# Designing an antibody Fv against an Actinomycetes polyketide cyclase/dehydrase

Target sequence: MTDIEIQHTFPASADTVWSWIGRTGDIASWIPAITTSRVDEDNVRHVVFADGEPARERITAFADDARTYTYTYIDGPLPLKHYESTISVTESTDGGADVRWAASFGAESAEVEAELATAISGIYSDALAELENQIGAA

Starting Fv, numbered sequentially along each chain: VH: QVQLVQSGAEVKKPGSSVKVSCKASGGSINKYAISWVRQAPGQGLEWMGGILVRYDYTNYAQKFQGRVTITADESTSTAYMELSSLRSEDTAVYYCARSKSLLLIGGRFDIWGQGTMVTVSS VL: DIQMTQSPSTLSASVGDRVTITCRASQSIDDYLAWYQQKPGKAPKLLIYKASRLHSGVPSRFSGSGSGTEFTLTISSLQPDDFATYYCQQSLSSPSTFGGGTKVEIK

Backbone model:
């Protein structure tokens, strides 16, 4: 089992940042690795990765007032055995926002876990950097 | 349409090194994995290693660990494979291949370079 | 390493024949298997990925099946362009490994 965590500080307010992140079905708009996204009636998030491969996730907890949600991986191209991820937005001390995006997962071997950790951490970091750019352009 | 264009054929002496380039035209390599696969004359395909270009993550087959170095330059969309301490058994065509997958593992090679013949003569 | 065993190593067939090539993995690779076609002097071309998914632009006479340790590539009606060598590849575990190849020759 491997844990990862990415943190990113935004100059924008927590409410502004959460207005993007909390739209769980619209993540394709700010996550470069994802080309399409939607959430169905059963809280299953359907995504298509930039390589054209589909994946399914389940939103298992959502707390709008706490600006956080948790999701798991049902299936897709990544060889994950278990995956649980939580993203949260808090107010920073200078009036901006702090985002924490943390996941826990396993795979077939430690080598596969290491590759997944590198790739997922990169996807998280790239997504948060892109979100900051999009918010700043608005 | 993306194409992978490799550097030209090389003739090398045993104990030397070779560095083969693989340039993407018509697209970027920074969202993909690049692998290197070789094929000795009359033989099958052998995976040597690869790189997740965006994240600078490399993995090498144990057989080549310590002799192979795979790198990439995102600004030129070019990947490189360097094989050192060459022997006659390293005579092969060397291919670069792009994986459409976000990972080295689980990837499939949908675009291949034309191949680079490396001859090691003793 | 995961060993990939292809059979047969050579196959003689006529245009119009149904051709079946098998590939066996030394341990389960789920469905992380691809098939490639290679002609002399050319780079391999992807045919099938994820055991059964047809790559874009590949004729529908090619199909793949299997999961776990046993996989099959089928050409439903062999065409003149299909005389080539075919390789399977597992991509679940490092190093990625290829089968030894199956040469399909004209009878």

All structures and effects described here are computed, by comparing predicted interfaces, and none is measured.

## VH Y55Q and VL L92E

The predicted consequence of VH Y55Q with VL L92E is much weaker binding. In the starting design, VH Tyr55 lies against target Ala119 and Gly122 and hydrogen-bonds to Asp126 and the Ile123 backbone, while VL Leu92 rests on target Glu108. The variant has no reliable pose. Losing the ring could be costly, as could placing a carboxylate beside Glu108, and we cannot separate the two.

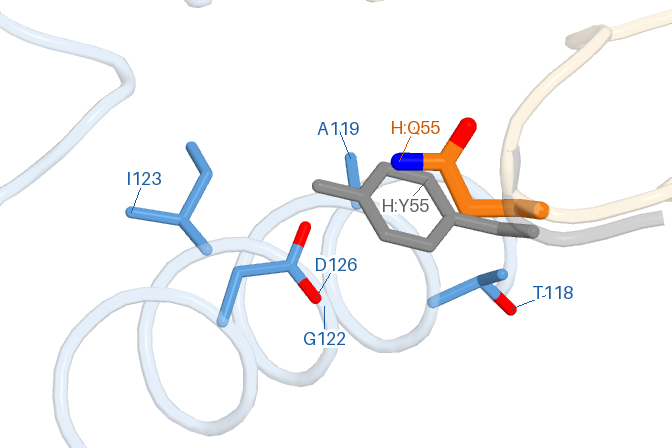
VH Y55Q near target Thr118, Ala119, Gly122, Ile123 and Asp126, with the old side chain gray, the new one orange and target residues blue. The close-ups each come from a single predicted structure, whose polar contacts are dashed; the text goes by what most predictions agree on, which may be fewer bonds.

## VH N59R

VH N59R renders the modelled binder about as sticky as before. The hydrogen bond from VH Asn59 to target Glu111 becomes a salt bridge with some packing. That brings no clear gain, perhaps because desolvating the charges offsets their attraction, and Asn59 stays.

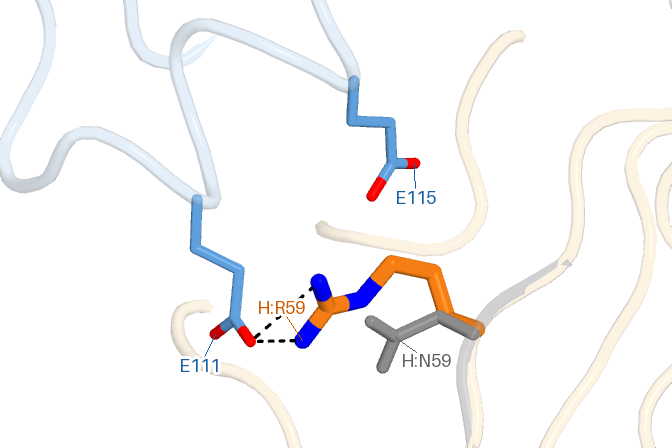
VH N59R beside target Glu111 and Glu115.

## VH L103S and VL Y32N

Relative to the running best, VH L103S with VL Y32N is predicted to strongly disfavor complex formation. VH Leu103 sits among target Leu78, Pro79, Glu115 and Leu116, whereas VL Tyr32 only grazes the loop from Gly76 to Pro79. No convincing complex emerges. I suspect serine is too small and polar for that largely hydrophobic patch, though neither mutation is tested alone.

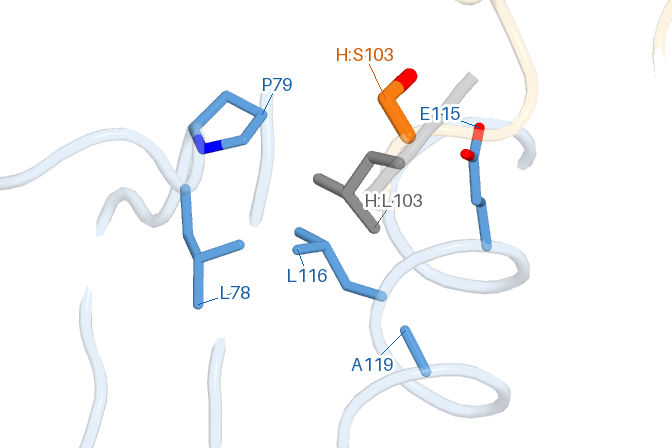
VH L103S, laid onto the earlier design's pose, with target Leu78, Pro79, Glu115, Leu116 and Ala119.

## VH Y55F and VL Y32I

With VH Y55F and VL Y32I, computed binding deteriorates sharply. Phenylalanine keeps the ring of VH Tyr55 but lacks the hydroxyl for hydrogen bonding near target Ile123 and Asp126. Isoleucine removes the VL ring that brushes the target loop. With no dependable pose, either could be responsible.

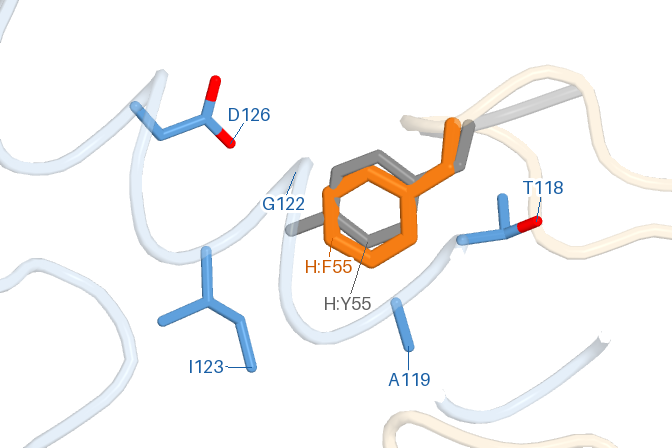
VH Y55F with target Thr118, Ala119, Gly122, Ile123 and Asp126.

## VH Y55V

Engineered into the running best, VH Y55V loosens predicted binding. Valine touches only target Thr118, giving up the tyrosine's packing on Ala119 and Gly122 and its hydrogen bonds. This single mutation shows that the position matters, probably because it takes a long side chain with a polar tip to reach along the helix to Asp126.

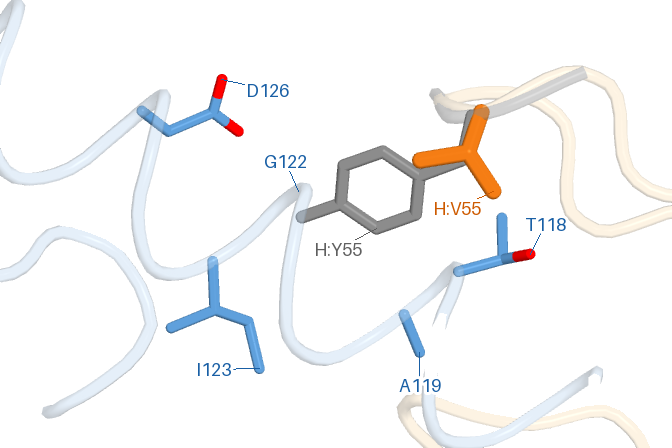
VH Y55V with target Thr118, Ala119, Gly122, Ile123 and Asp126.

## VL Y32W

Predicted affinity following VL Y32W is essentially maintained. The larger indole packs on target Pro77, where the tyrosine only skims the loop. Aromatic rings often sit well on proline, but this contact seems to add little, and the starting design remains the running best.

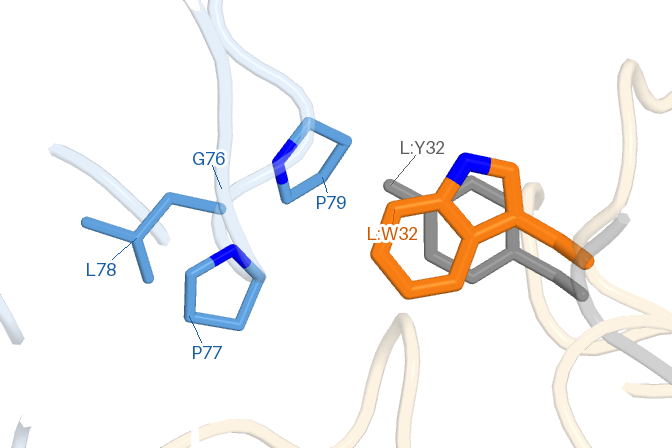
VL Y32W beside target Gly76, Pro77, Leu78 and Pro79.

## VH R108K

The computed consequence of VH R108K is preserved binding. Lysine forms the same salt bridge to target Glu53 as arginine, so the guanidinium group appears to offer nothing special here. The mutation is not carried forward.

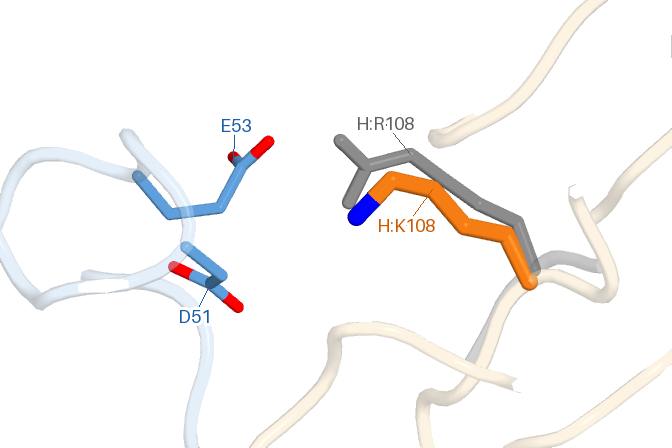
VH R108K near target Asp51 and Glu53.

## VH N59K and VH K100R

Together, VH N59K and K100R make the binder far less sticky in the prediction. VH Asn59 originally hydrogen-bonds to target Glu111, and VH Lys100 packs on target Asp51. Both replacements look compatible with acidic partners, yet the variant cannot be placed with confidence. The contacts do not explain this.

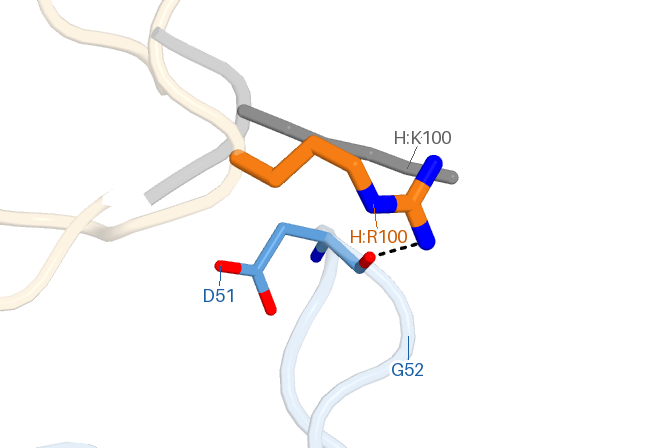
VH K100R near target Asp51 and Gly52.

## VH L102M

Relative to the running best, VH L102M seems to favor complex formation in the model. Leucine at this CDR-H3 position packs on target Phe49, while methionine reaches Ile123. Its longer, unbranched side chain may adapt better to the hydrophobic surface between them. This design becomes the running best.

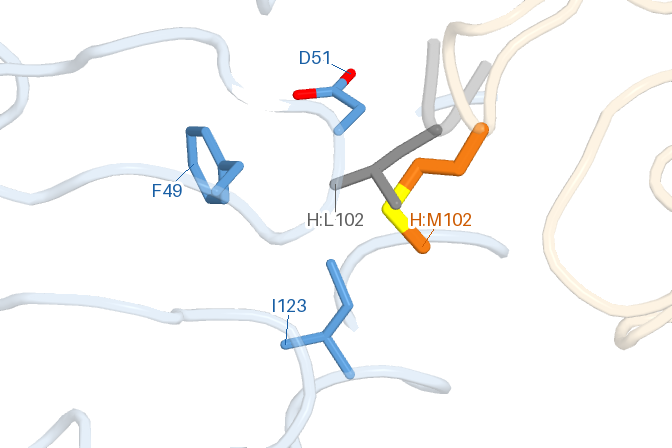
VH L102M with target Phe49, Asp51 and Ile123.

## VH Y55S and VL Y49W

Predicted binding falls far below the running best with VH Y55S and VL Y49W, and no trustworthy pose remains. Serine has a hydroxyl but hardly the reach of VH Tyr55 toward target Asp126. Tryptophan removes the hydroxyl with which VL Tyr49, a framework residue, hydrogen-bonds to target Glu53. Either loss may contribute.

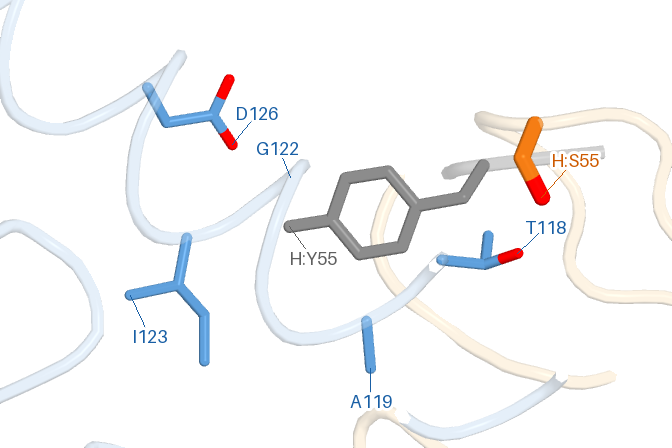
VH Y55S with target Thr118, Ala119, Gly122, Ile123 and Asp126.

## VH R54L and VL R53K

Introduced into the running best, VH R54L and VL R53K greatly loosen modelled binding. VH Arg54 forms a salt bridge with target Asp126, and VL Arg53 with target Glu53. The variant's placement is uncertain. Since lysine keeps its charge and leucine cannot pair with a carboxylate, R54L is the likelier cause, but that is an inference.

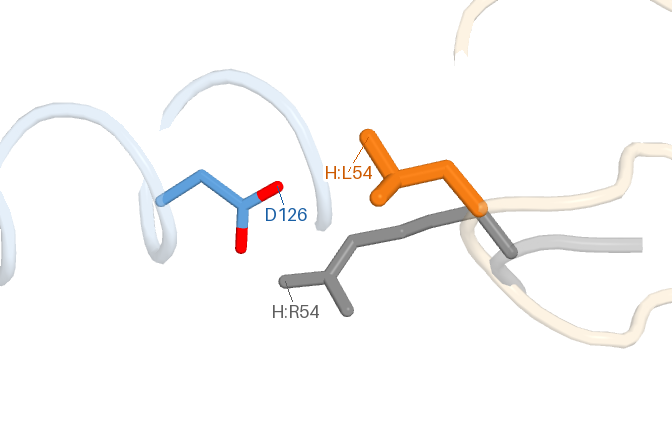
VH R54L beside target Asp126.

## VL S93D and VL S94Y

Predicted affinity increases following VL S93D and S94Y. Of these CDR-L3 serines, Ser93 has no persistent contact and Ser94 only just meets target Glu111. Now VL Asp93 packs on target Glu108 and hydrogen-bonds to Ser109, while VL Tyr94 covers target Glu111 and Val112 and hydrogen-bonds to Glu115. Filling this underused edge plausibly explains the gain, though the credit belongs to the pair.

The heavy chain also adjusts. VH Met102 gains packing on target Phe49, and VH Leu103 on Pro79 and Leu116, while VH Tyr57, Leu104 and Ile105 lose packing on target Thr118, Glu115 and Pro79, respectively. Both mutations are carried forward.

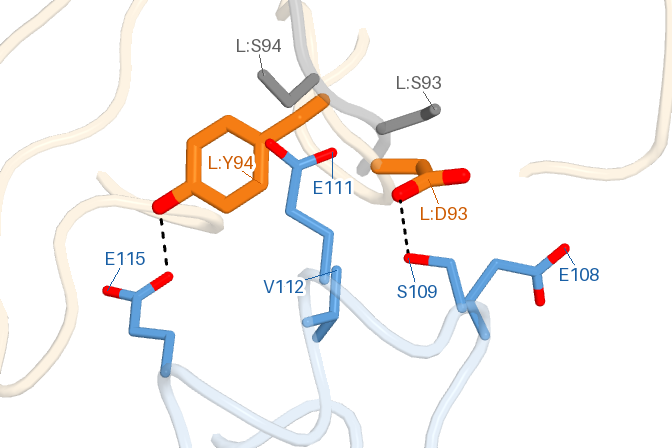
VL S94Y and S93D with target Glu108, Ser109, Glu111, Val112 and Glu115.

## VH M102F and VH R108P

The predicted result of VH M102F with R108P is roughly unchanged binding. VH Phe102 packs on target Phe49 and Ile123, where methionine now touches Phe49 and Leu78. Proline gives up the salt bridge from VH Arg108 to target Glu53, but VH Lys100 takes it over and VL Tyr49 packs on the same glutamate, which may compensate. Neither mutation is kept.

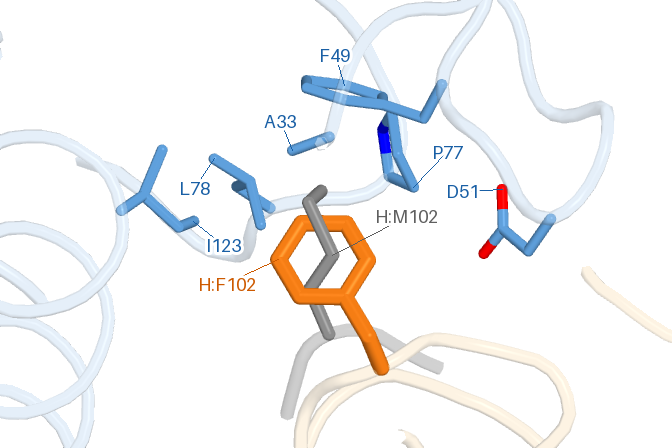
VH M102F with target Ala33, Phe49, Asp51, Pro77, Leu78 and Ile123.

## VH Y57F and VL Y32I

VH Y57F with VL Y32I renders the binder stickier in the model. VH Tyr57 packs only on target Glu115, whereas phenylalanine spreads across Ala114, Glu115 and Thr118, perhaps settling more easily without a hydroxyl to accommodate. VH Tyr55 also gains packing on target Ile123 and Asp126. VL Ile32 loses the tyrosine's contact with target Pro79, so Y57F is the more plausible contributor, although it is not isolated.

Both enter the running best. That Y32I is tolerated here also suggests that the earlier Y55F design suffers mainly from its missing hydroxyl.

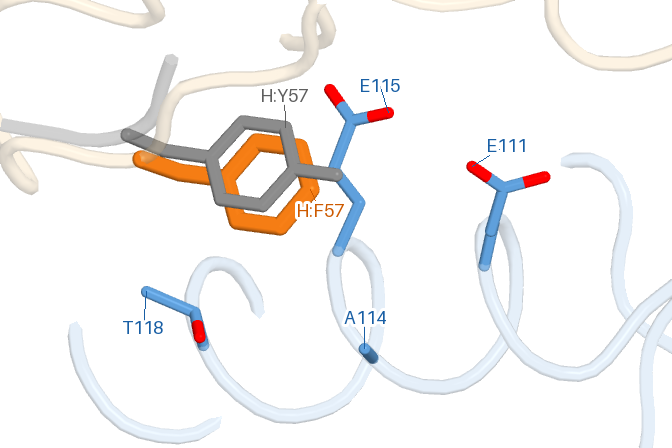
VH Y57F with target Glu111, Ala114, Glu115 and Thr118.

## VH F57K and VH L103I

Against the running best, VH F57K with L103I is expected to strongly disfavor the complex. VH Ile103 keeps the leucine's partners, but VH Lys57 makes no lasting contact where the ring lay on the target helix. Nearby, VH Tyr55 loses its packing on target Ala119, Gly122 and Ile123. New contacts from VH Met102 to target Ile123 and from VL Gln27 to target Glu108 do not make up for it. This points toward F57K without clearing L103I.

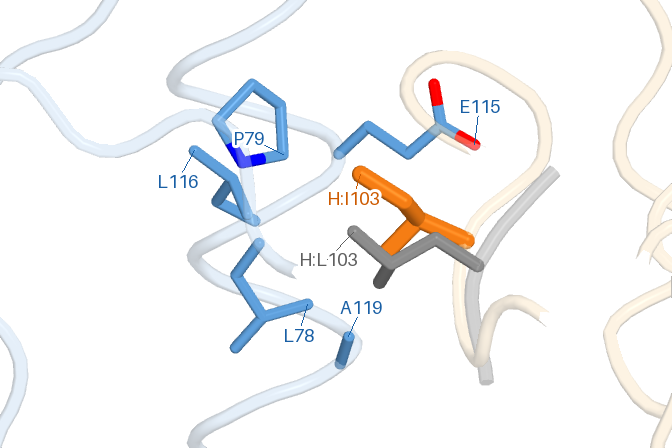
VH L103I with target Leu78, Pro79, Glu115, Leu116 and Ala119.

## VH Y55I and VL Y94R

With VH Y55I and VL Y94R, modelled binding worsens greatly and the pose becomes unreliable. Isoleucine cannot supply the hydrogen bonds of VH Tyr55 to target Ile123 and Asp126. Arginine suits the charge of target Glu111 and Glu115, but may not reproduce how VL Tyr94 covers Val112. Their separate effects are unknown.

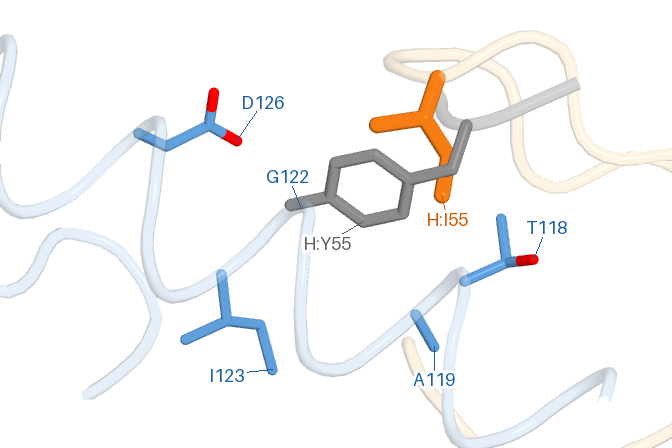
VH Y55I with target Thr118, Ala119, Gly122, Ile123 and Asp126.

## What the target wants

The best design overall carries VH Y57F and L102M with VL Y32I, S93D and S94Y. It is predicted to bind far better than the start, with a confidently modelled interface.

Its sequence is: VH: QVQLVQSGAEVKKPGSSVKVSCKASGGSINKYAISWVRQAPGQGLEWMGGILVRYDFTNYAQKFQGRVTITADESTSTAYMELSSLRSEDTAVYYCARSKSMLLIGGRFDIWGQGTMVTVSS VL: DIQMTQSPSTLSASVGDRVTITCRASQSIDDILAWYQQKPGKAPKLLIYKASRLHSGVPSRFSGSGSGTEFTLTISSLQPDDFATYYCQQSLDYPSTFGGGTKVEIK

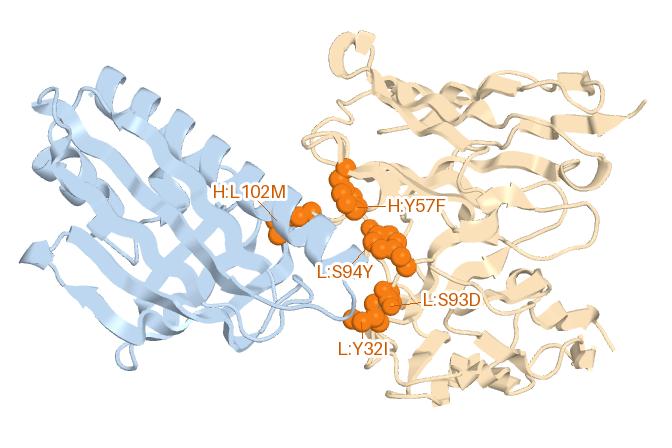
The whole final complex, with the target pale blue, the binder pale orange and side chains that differ from the start as orange spheres.

The predictions favor a binder that follows the target helix from Glu111 to Asp126. At one end they favor tyrosine at VH 55, offering both a ring and a hydroxyl, beside a positive VH Arg54 for target Asp126. In the middle, VH Phe57 supplies a flat nonpolar face, and the backbones of VH Leu104 and Ile105 hydrogen-bond to target Glu115. At the other end, VL Asp93 and Tyr94 are favored together, even though the aspartate lies near the like charges of target Glu108 and Glu111.

Beside the helix, target Phe49, Leu78, Pro79 and Leu116 appear to want hydrophobic side chains, supplied by VH Met102 and Leu103. VH 59, VH 108 and VL 32 are more permissive, and a new salt bridge or larger ring there does not by itself improve predicted binding.

Above all, the predictions argue against replacing VH Tyr55, since every design that does so fares worse. On the weaker evidence of paired mutations, they also discourage removing the charge at VH 54, putting serine at VH 103, or swapping the rings at VH 57 and VL 94 for positive residues merely because the target surface is acidic.